# Reshaping a nanobody against a Cupriavidus monooxygenase

The target is an antibiotic biosynthesis monooxygenase from Cupriavidus.

Target sequence: MHTVVRTYSGSGASELFDLLAQHKDEIEPLMREVQGLLSYTLVRGDAGGFSVTTCTDKAGTDESVKVAKTWIAEHATGISVGAPTITEGTVIVQSK

Starting nanobody, numbered sequentially rather than by an antibody scheme: EVQLVESGGGVVQPGGSLRLSCAASGSISGSNYFAWYRQAPGKQRELVALIGRRVPASSADSVKGRFTISRVNAKDTVYLQMNSLRPEDTALYYCYMIRFSSGDVGAYWGQGTLVTVSS

Backbone model:
């Protein structure tokens, strides 16, 4: 079980999360198509936000990063935002 | 490279129906996610309907109950059935696909088909 956190901050991040919030009904089903997806959480913060994606393995979380990059490139053409900070690892404990 | 070609647009009276088609130049059986978008003049492009390999068909709230997306993999085609059309449905309609393959992800857009709803 593997988790990736994508954190967006700095210039354009707040605008990106406005767009993501407007498209939540599209993003949620898209992420469910990711290989081995177990959970996906998209969180707005003070000056941007982050996502937490958990998959059965790293191949799934790597795919989720690529899906997000592709979707943002196609839909956020008017938003100047930098690449996210990626933090990832093997899950030691998950409680539901 | 996969090409998407929309067809079926045209001029129709309010209350009428149209069926849009999106033909793919390659097999869609391995493709993971399809959507229809629309863009009216001076407005942002908006989601209309979506369907995945594992995700069932769904439609945006603005067209829920009137528009239905479907896919027929044997024909490499995605459809949008539009019923009870209204003047505010007038837009350029685009087919969109995200394909997941071998550790890569690709996005594809059609060129659009125009739907005009007017009396």
């Amino acid at each position: 079980m593997h988790t990736v956190v994508r954190t967006y901050s700095g210039s354009g991040a707040s605008e990106l999360f406005d767009l993501l919030a407007q498209h939540k009904d599209e993003i949620e089903p898209l992420m469910r198509e990711v290989q081995g997806l177990l959970s996906y959480t998209l969180v707005r913060g003070d000056a941007g936000g982050f996502s937490v994606t958990t998959c059965t393995d790293k191949a799934g979380t790597d795919e989720s990063v690529k899906v997000a990059k592709t979707w943002i490139a196609e839909h956020a053409t008017g938003i100047s935002v930098g690449a996210p900070t990626i933090t990832e690892g093997t899950v030691i404990v998950q409680s539901k | 490279e996969v090409q998407l070609v929309e067809s079926g647009g045209g001029v129709v009276q309010p209350g009428g129906s149209l069926r849009l088609s999106c033909a793919a130049s390659g097999s869609i059986s391995g493709s993971n996610y399809f959507a229809w978008y629309r863009q009216a003049p001076g407005k942002q492009r908006e989601l209309v309907a979506l369907i995945g390999r594992r995700v069932p068909a769904s439609s945006a709230d603005s067209v829920k109950g009137r528009f239905t997306i479907s896919r027929v993999n044997a024909k490499d085609t995605v459809y949008l059935q539009m019923n009870s059309l209204r003047p505010e449905d007038t837009a350029l309609y685009y087919c969109y696909m995200i394909r997941f393959s071998s550790g890569d992800v690709g996005a594809y857009w059609g060129q659009g088909t125009l739907v005009t709803v007017s009396s």

All structures and outcomes here are computed predictions, untested at the bench.

## The binding loops and the target's glutamates

The first design makes two substitutions in the nanobody, S31R and A107S. S31, in CDR1, has no lasting contact with the target, while A107, in CDR3, rests against target E74. The result is a better predicted binder and becomes the parent sequence, the base for further designs. R31 forms a salt bridge with target E63 and a hydrogen bond to the backbone of target E33, and S107 adds a hydrogen bond to E74. Both suit an acidic surface, so either could be responsible.

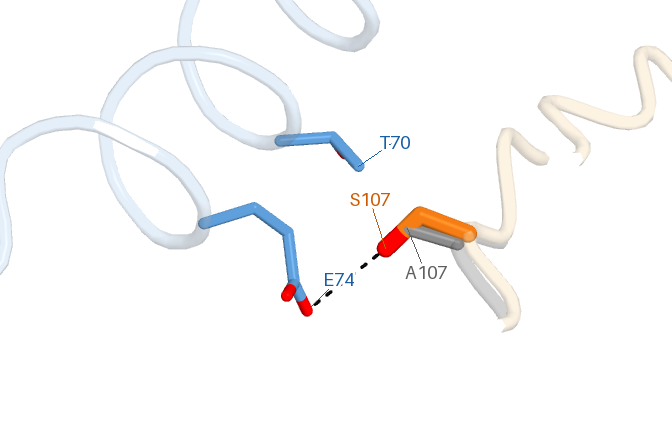
A107S beside target T70 and E74, with the old side chain in gray, the new one in orange and target residues in blue. Each close-up shows one of several predicted models, with close polar atoms joined by dashes; the text follows the consensus of the predictions, so the two can differ.

Next come N32A in CDR1 and G52S in CDR2, at positions that only graze target E33. The score is about level, so the parent sequence stays. S52 hydrogen-bonds to E33, but binder V55 loses its hold on that glutamate, suggesting an even trade.

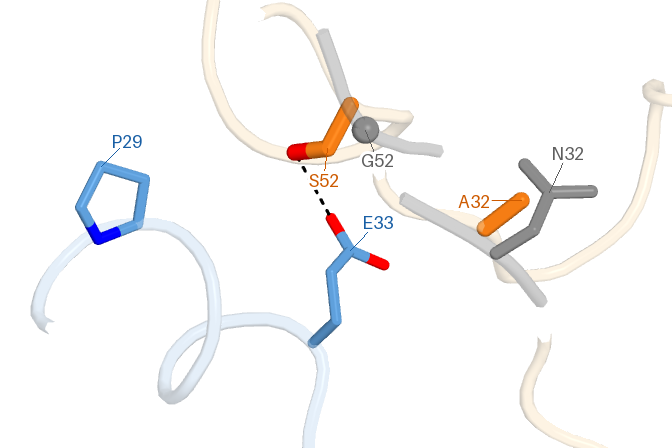
G52S and N32A with target P29 and E33.

R31K alters the residue bridging to target E63, and V105G removes a CDR3 side chain lying against target K66, V67 and T70. This is a much poorer predicted binder. Neither new residue keeps a stable contact. Lysine may lack arginine's reach, and glycine offers no packing surface while possibly loosening the loop.

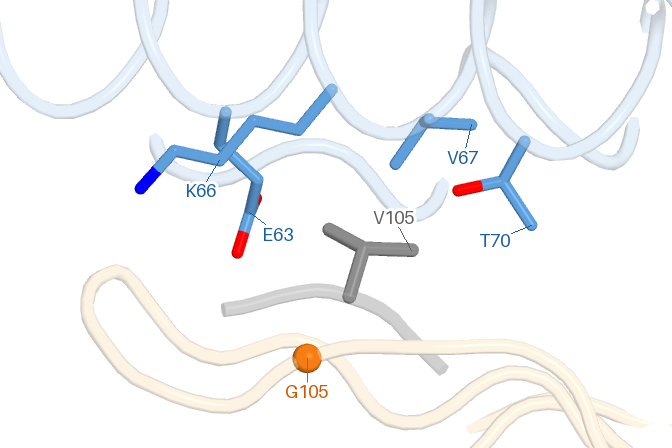
V105G with target E63, K66, V67 and T70.

## Around target E26, P29, L30 and E33

Y33F is paired with I98T. In CDR1, Y33 hydrogen-bonds to the backbone of target E26 and leans on target P29 and L30, while I98 in CDR3 touches target L30 and V67. Predicted binding is essentially unchanged, and neither substitution is kept. F33 gives up the hydrogen bond but adds packing against target E33, and T98 retains only L30. The tyrosine hydroxyl appears dispensable.

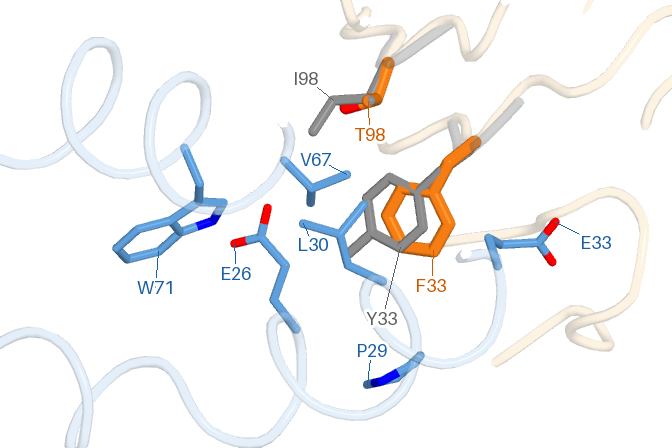
Y33F and I98T with target E26, P29, L30, E33, V67 and W71.

R31Y and Y33R replace the arginine paired with target E63 and the ring over target P29 and L30. The design is far inferior by the score. Y31 finds no steady partner, while R33 preserves the backbone bond to target E26 but leaves P29. The lost salt bridge and the lost ring may both matter.

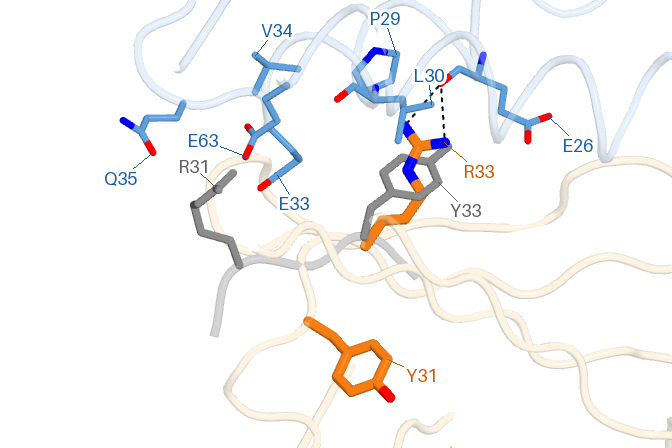
Y33R and R31Y with target residues including E26, L30, E33 and E63.

Y33S shrinks that same ring, and V55I enlarges a CDR2 residue touching target P29 and E33. A far poorer predicted binder results. I55 keeps the valine's contacts and adds target R32, whereas S33 bonds to target E33 but abandons E26, P29 and L30. Uncovering the nonpolar proline and leucine is the likelier cause.

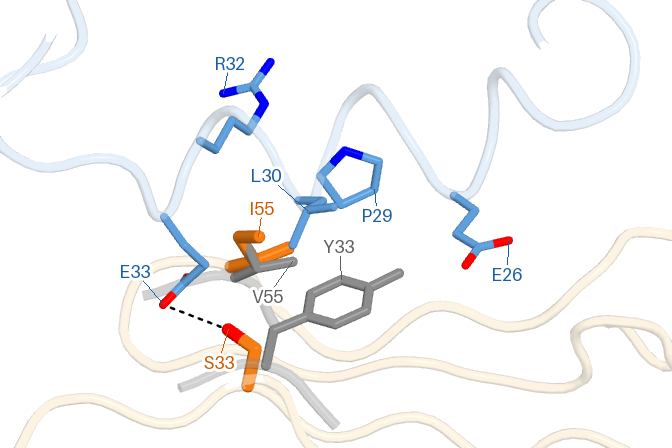
V55I and Y33S with target E26, P29, L30, R32 and E33.

R53T changes a CDR2 residue that bonds to target E33 through its own backbone. The design is superior by the score, and T53 joins the parent sequence. The backbone bond persists and nothing new appears, so the contacts do not explain the gain.

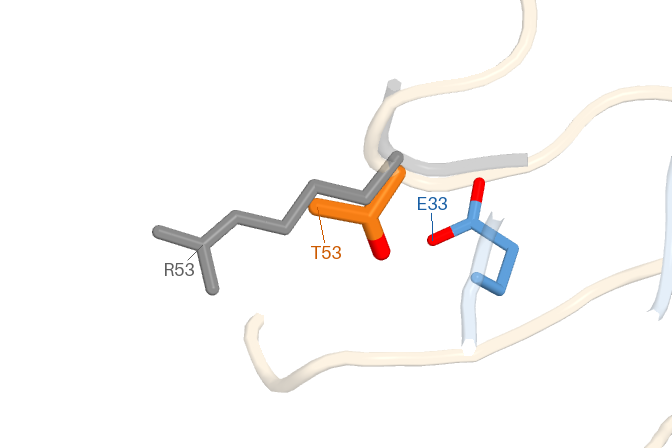
R53T beside target E33.

## Along target E63 to H75

In CDR3, Y96T removes a ring resting on target H75, and G103P stiffens a position whose backbone bonds to target K66. The score hardly moves, and the parent sequence stands. T96 loses touch with the target while P103 keeps the bond, suggesting that packing on H75 contributes little.

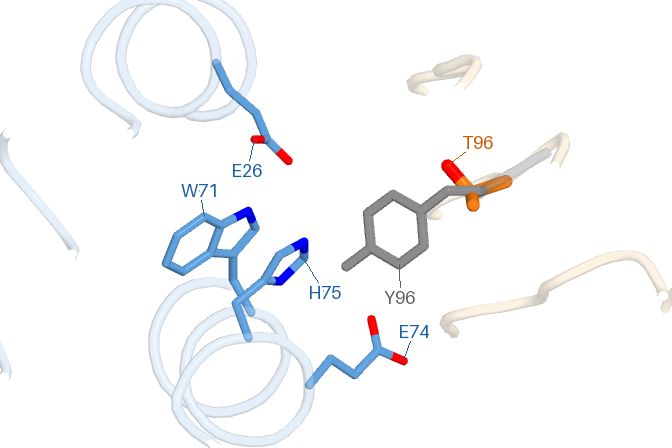
Y96T with target E26, W71, E74 and H75.

R54S comes with V105E. R54 in CDR2 hydrogen-bonds with target R32 and E33, and V105 sits against target K66 and V67. The pair makes a much poorer predicted binder. S54 bonds only to E33. E105 still meets K66 but brings its negative charge near target E63, and binder G103 loses its bond to K66. Repulsion plausibly unsettles the loop.

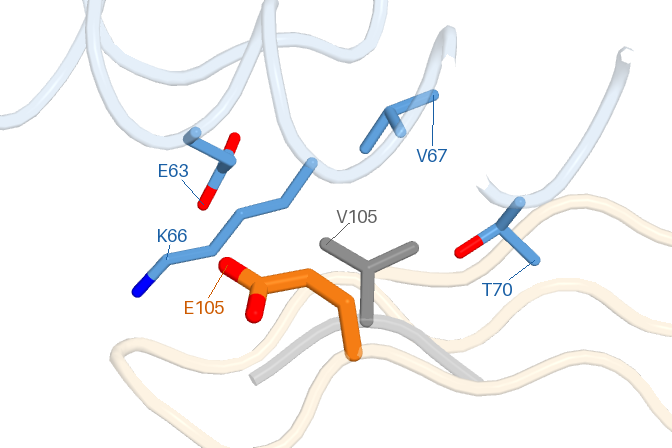
V105E with target E63, K66, V67 and T70.

R31E reverses the charge of a residue contacting target E33, Q35 and E63, while F100Q replaces a CDR3 ring set against target E33, E63 and V67. By the score, this is far inferior. E31 lies close to the like charge of target E33, and Q100 keeps only E63 and V67. Charge repulsion and reduced nonpolar packing could each contribute.

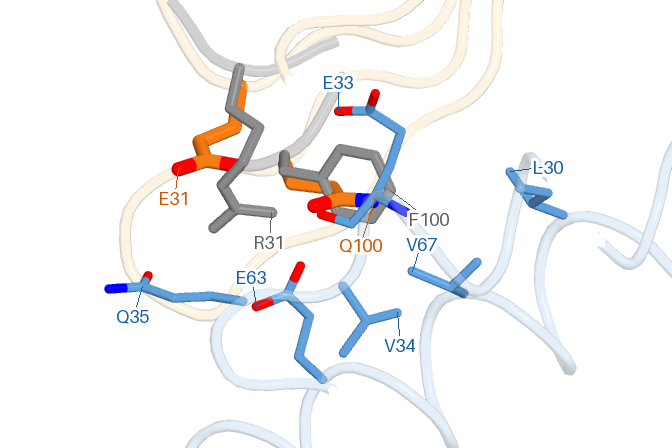
F100Q and R31E with target L30, E33, V34, Q35, E63 and V67.

R31Y now appears alone, replacing the same arginine at target E33, Q35 and E63. It is a poorer predicted binder. The tyrosine holds none of those contacts, which supports the idea that arginine's salt bridge and backbone bond matter in their own right.

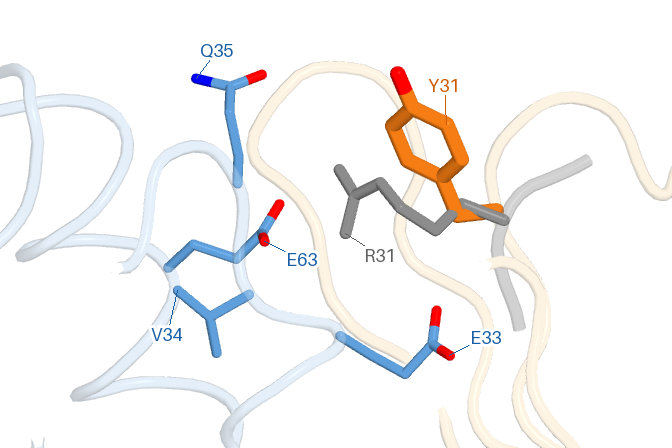
R31Y with target E33, V34, Q35 and E63.

F100L and G103E change the ring on target E33, E63 and V67 and the glycine bonded to target K66. The design roughly ties with the parent sequence and is set aside. L100 keeps the ring's partners and adds target V34, while E103 only brushes K66. Leucine seems able to stand in for phenylalanine, and the K66 bond looks expendable.

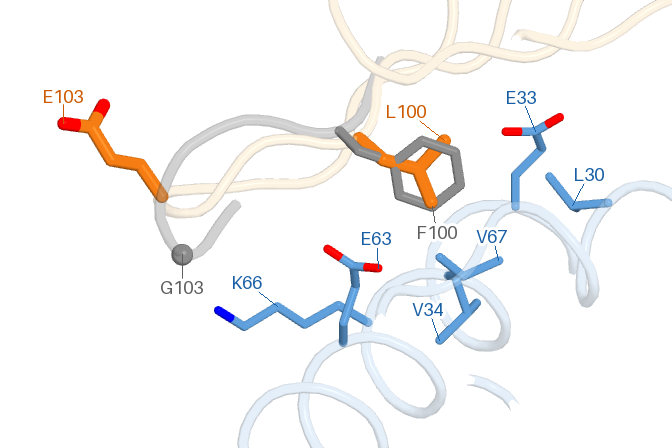
F100L and G103E with target L30, E33, V34, E63, K66 and V67.

V105D, on its own, puts an acid where valine meets target K66 and V67. It proves far inferior by the score. D105 scarcely reaches K66 despite their opposite charges, and binder G103 loses its bond there. Together with the glycine and glutamate designs, this points to a need for nonpolar packing against V67.

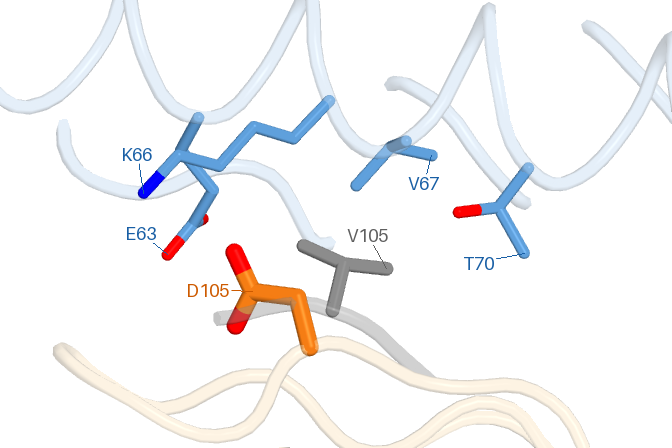
V105D with target E63, K66, V67 and T70.

## CDR3 beside target T70 and E74

R31N shortens the residue bridging to target E63, and S107K replaces the serine hydrogen-bonded to target E74. This combination is a much poorer predicted binder. K107 gains a salt bridge with E74 and touches target T70, but N31 merely skims target E33. The new bridge apparently cannot make up for the lost contacts.

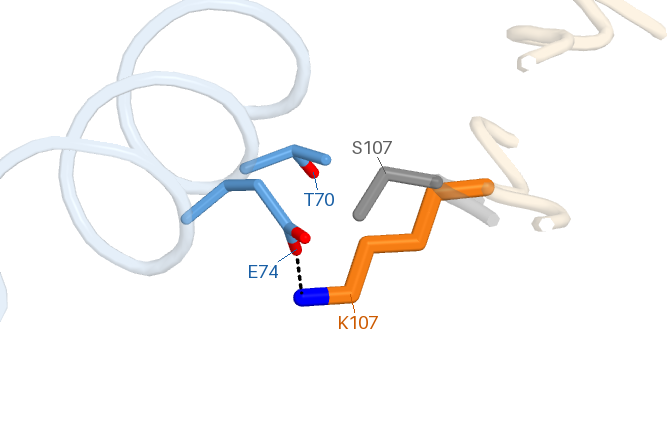
S107K beside target T70 and E74.

I98Y enlarges the residue on target L30 and V67, and S107N changes the serine at target E74. The score is comparable, and neither is carried forward. Y98 extends its packing to target T70, and N107 bonds to the T70 backbone instead of E74. Lost bonds from binder Y37 to target H75 and binder G103 to target K66 may offset any gain.

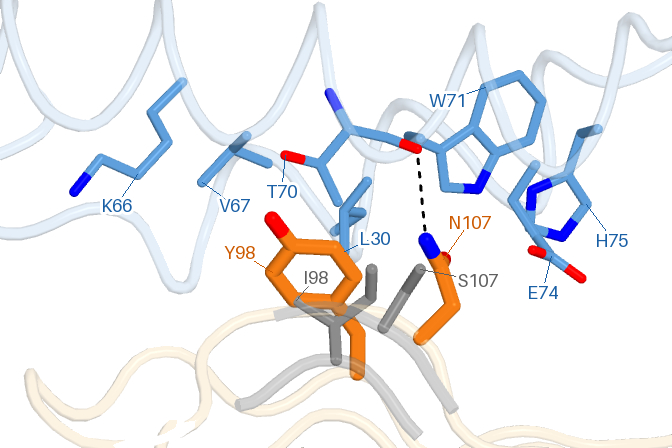
I98Y and S107N with target residues including L30, V67, T70 and E74.

R31Y and S107Y put tyrosines in place of the partners of target E63 and E74. The design is far inferior by the score. Y31 again makes no stable contact, and Y107 lies against target T70 and E74 without a hydrogen bond. The drop exceeds that for R31Y alone, suggesting that a bulky ring at 107 adds a cost.

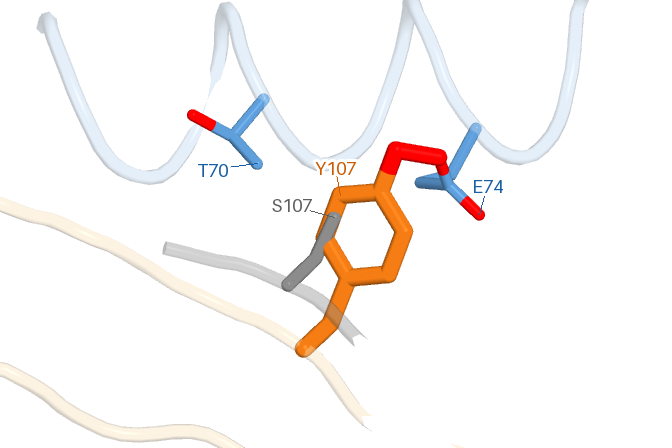
S107Y beside target T70 and E74.

S107K returns with D104R, replacing the serine bonded to target E74 and an aspartate that lightly touches target K66. This is a poorer predicted binder. K107 again bridges to E74, while R104 has no settled contact. The cause is unclear, though a positive charge near K66 may be unwelcome.

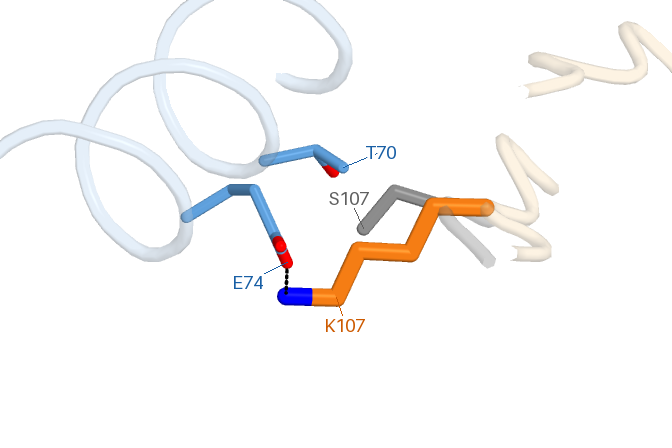
S107K with target T70 and E74.

## CDR1 and CDR2 near target P29

Y33F is now combined with S58K. Y33 bonds to the backbone of target E26 and covers target P29 and L30, while S58 in CDR2 has no regular partner. The design is a better predicted binder and becomes the parent sequence. F33 fits against target E26, P29, L30 and E33, and K58 just reaches target D25. Broader ring packing or attraction to the acidic surface could help, but neither substitution is tested alone.

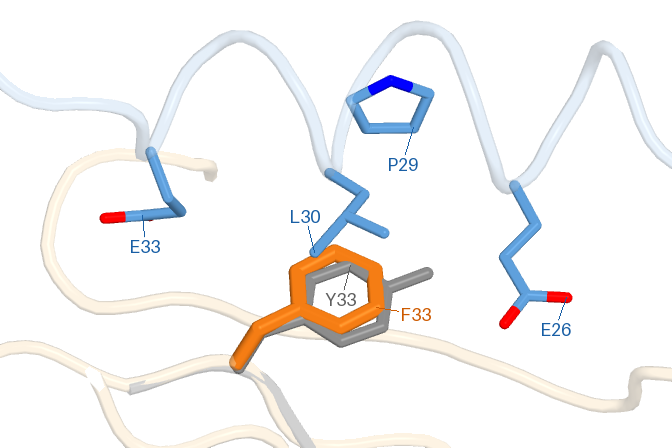
Y33F with target E26, P29, L30 and E33.

L50F enlarges a CDR2 residue on target P29, and F100I replaces the ring on target E33, E63 and V67. The result is inferior by the score and is dropped. Both positions keep their partners, while binder I98 shifts from target V67 to W71. The contacts offer no clear explanation, though side-chain shape may matter.

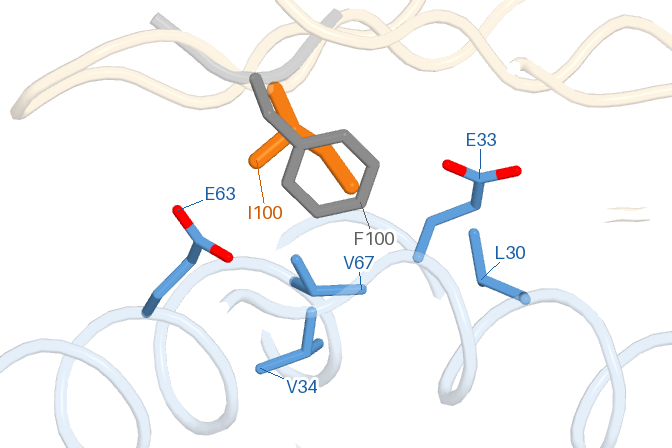
F100I with target L30, E33, V34, E63 and V67.

## The whole interface

The best design carries S31R, Y33F, R53T, S58K and A107S. It is a far better predicted binder than the starting nanobody, with a confidently modelled interface.

Final sequence: EVQLVESGGGVVQPGGSLRLSCAASGSISGRNFFAWYRQAPGKQRELVALIGTRVPAKSADSVKGRFTISRVNAKDTVYLQMNSLRPEDTALYYCYMIRFSSGDVGSYWGQGTLVTVSS

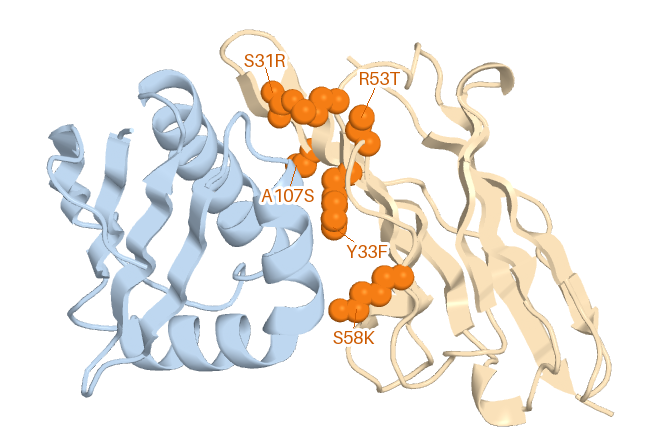
The final complex, with the target in pale blue, the binder in pale orange and side chains that differ from the start as orange spheres.

The predictions favor nonpolar packing on this target, combined with polar partners for its glutamates. The clearest preferences are arginine at binder position 31, reaching target E63 and the E33 backbone, and valine at 105, against target K66, V67 and T70. Paired substitutions suggest an aromatic ring at binder position 33 over target P29 and L30, phenylalanine or leucine at 100, and a small hydrogen-bond donor such as serine at 107 for target E74.

The backbone of binder residues 53 to 55 holds target E33, with threonine preferred over arginine at 53. Framework residues Y37, L47 and W109 also contact the target but are never varied, while binder positions 96, 98 and 103 appear tolerant.

The predictions disfavor acids or glycine at binder position 105, giving up the arginine at 31, and removing the ring at 33. They also give little reason to chase a salt bridge for its own sake, since both designs that add one to target E74 are poorer predicted binders.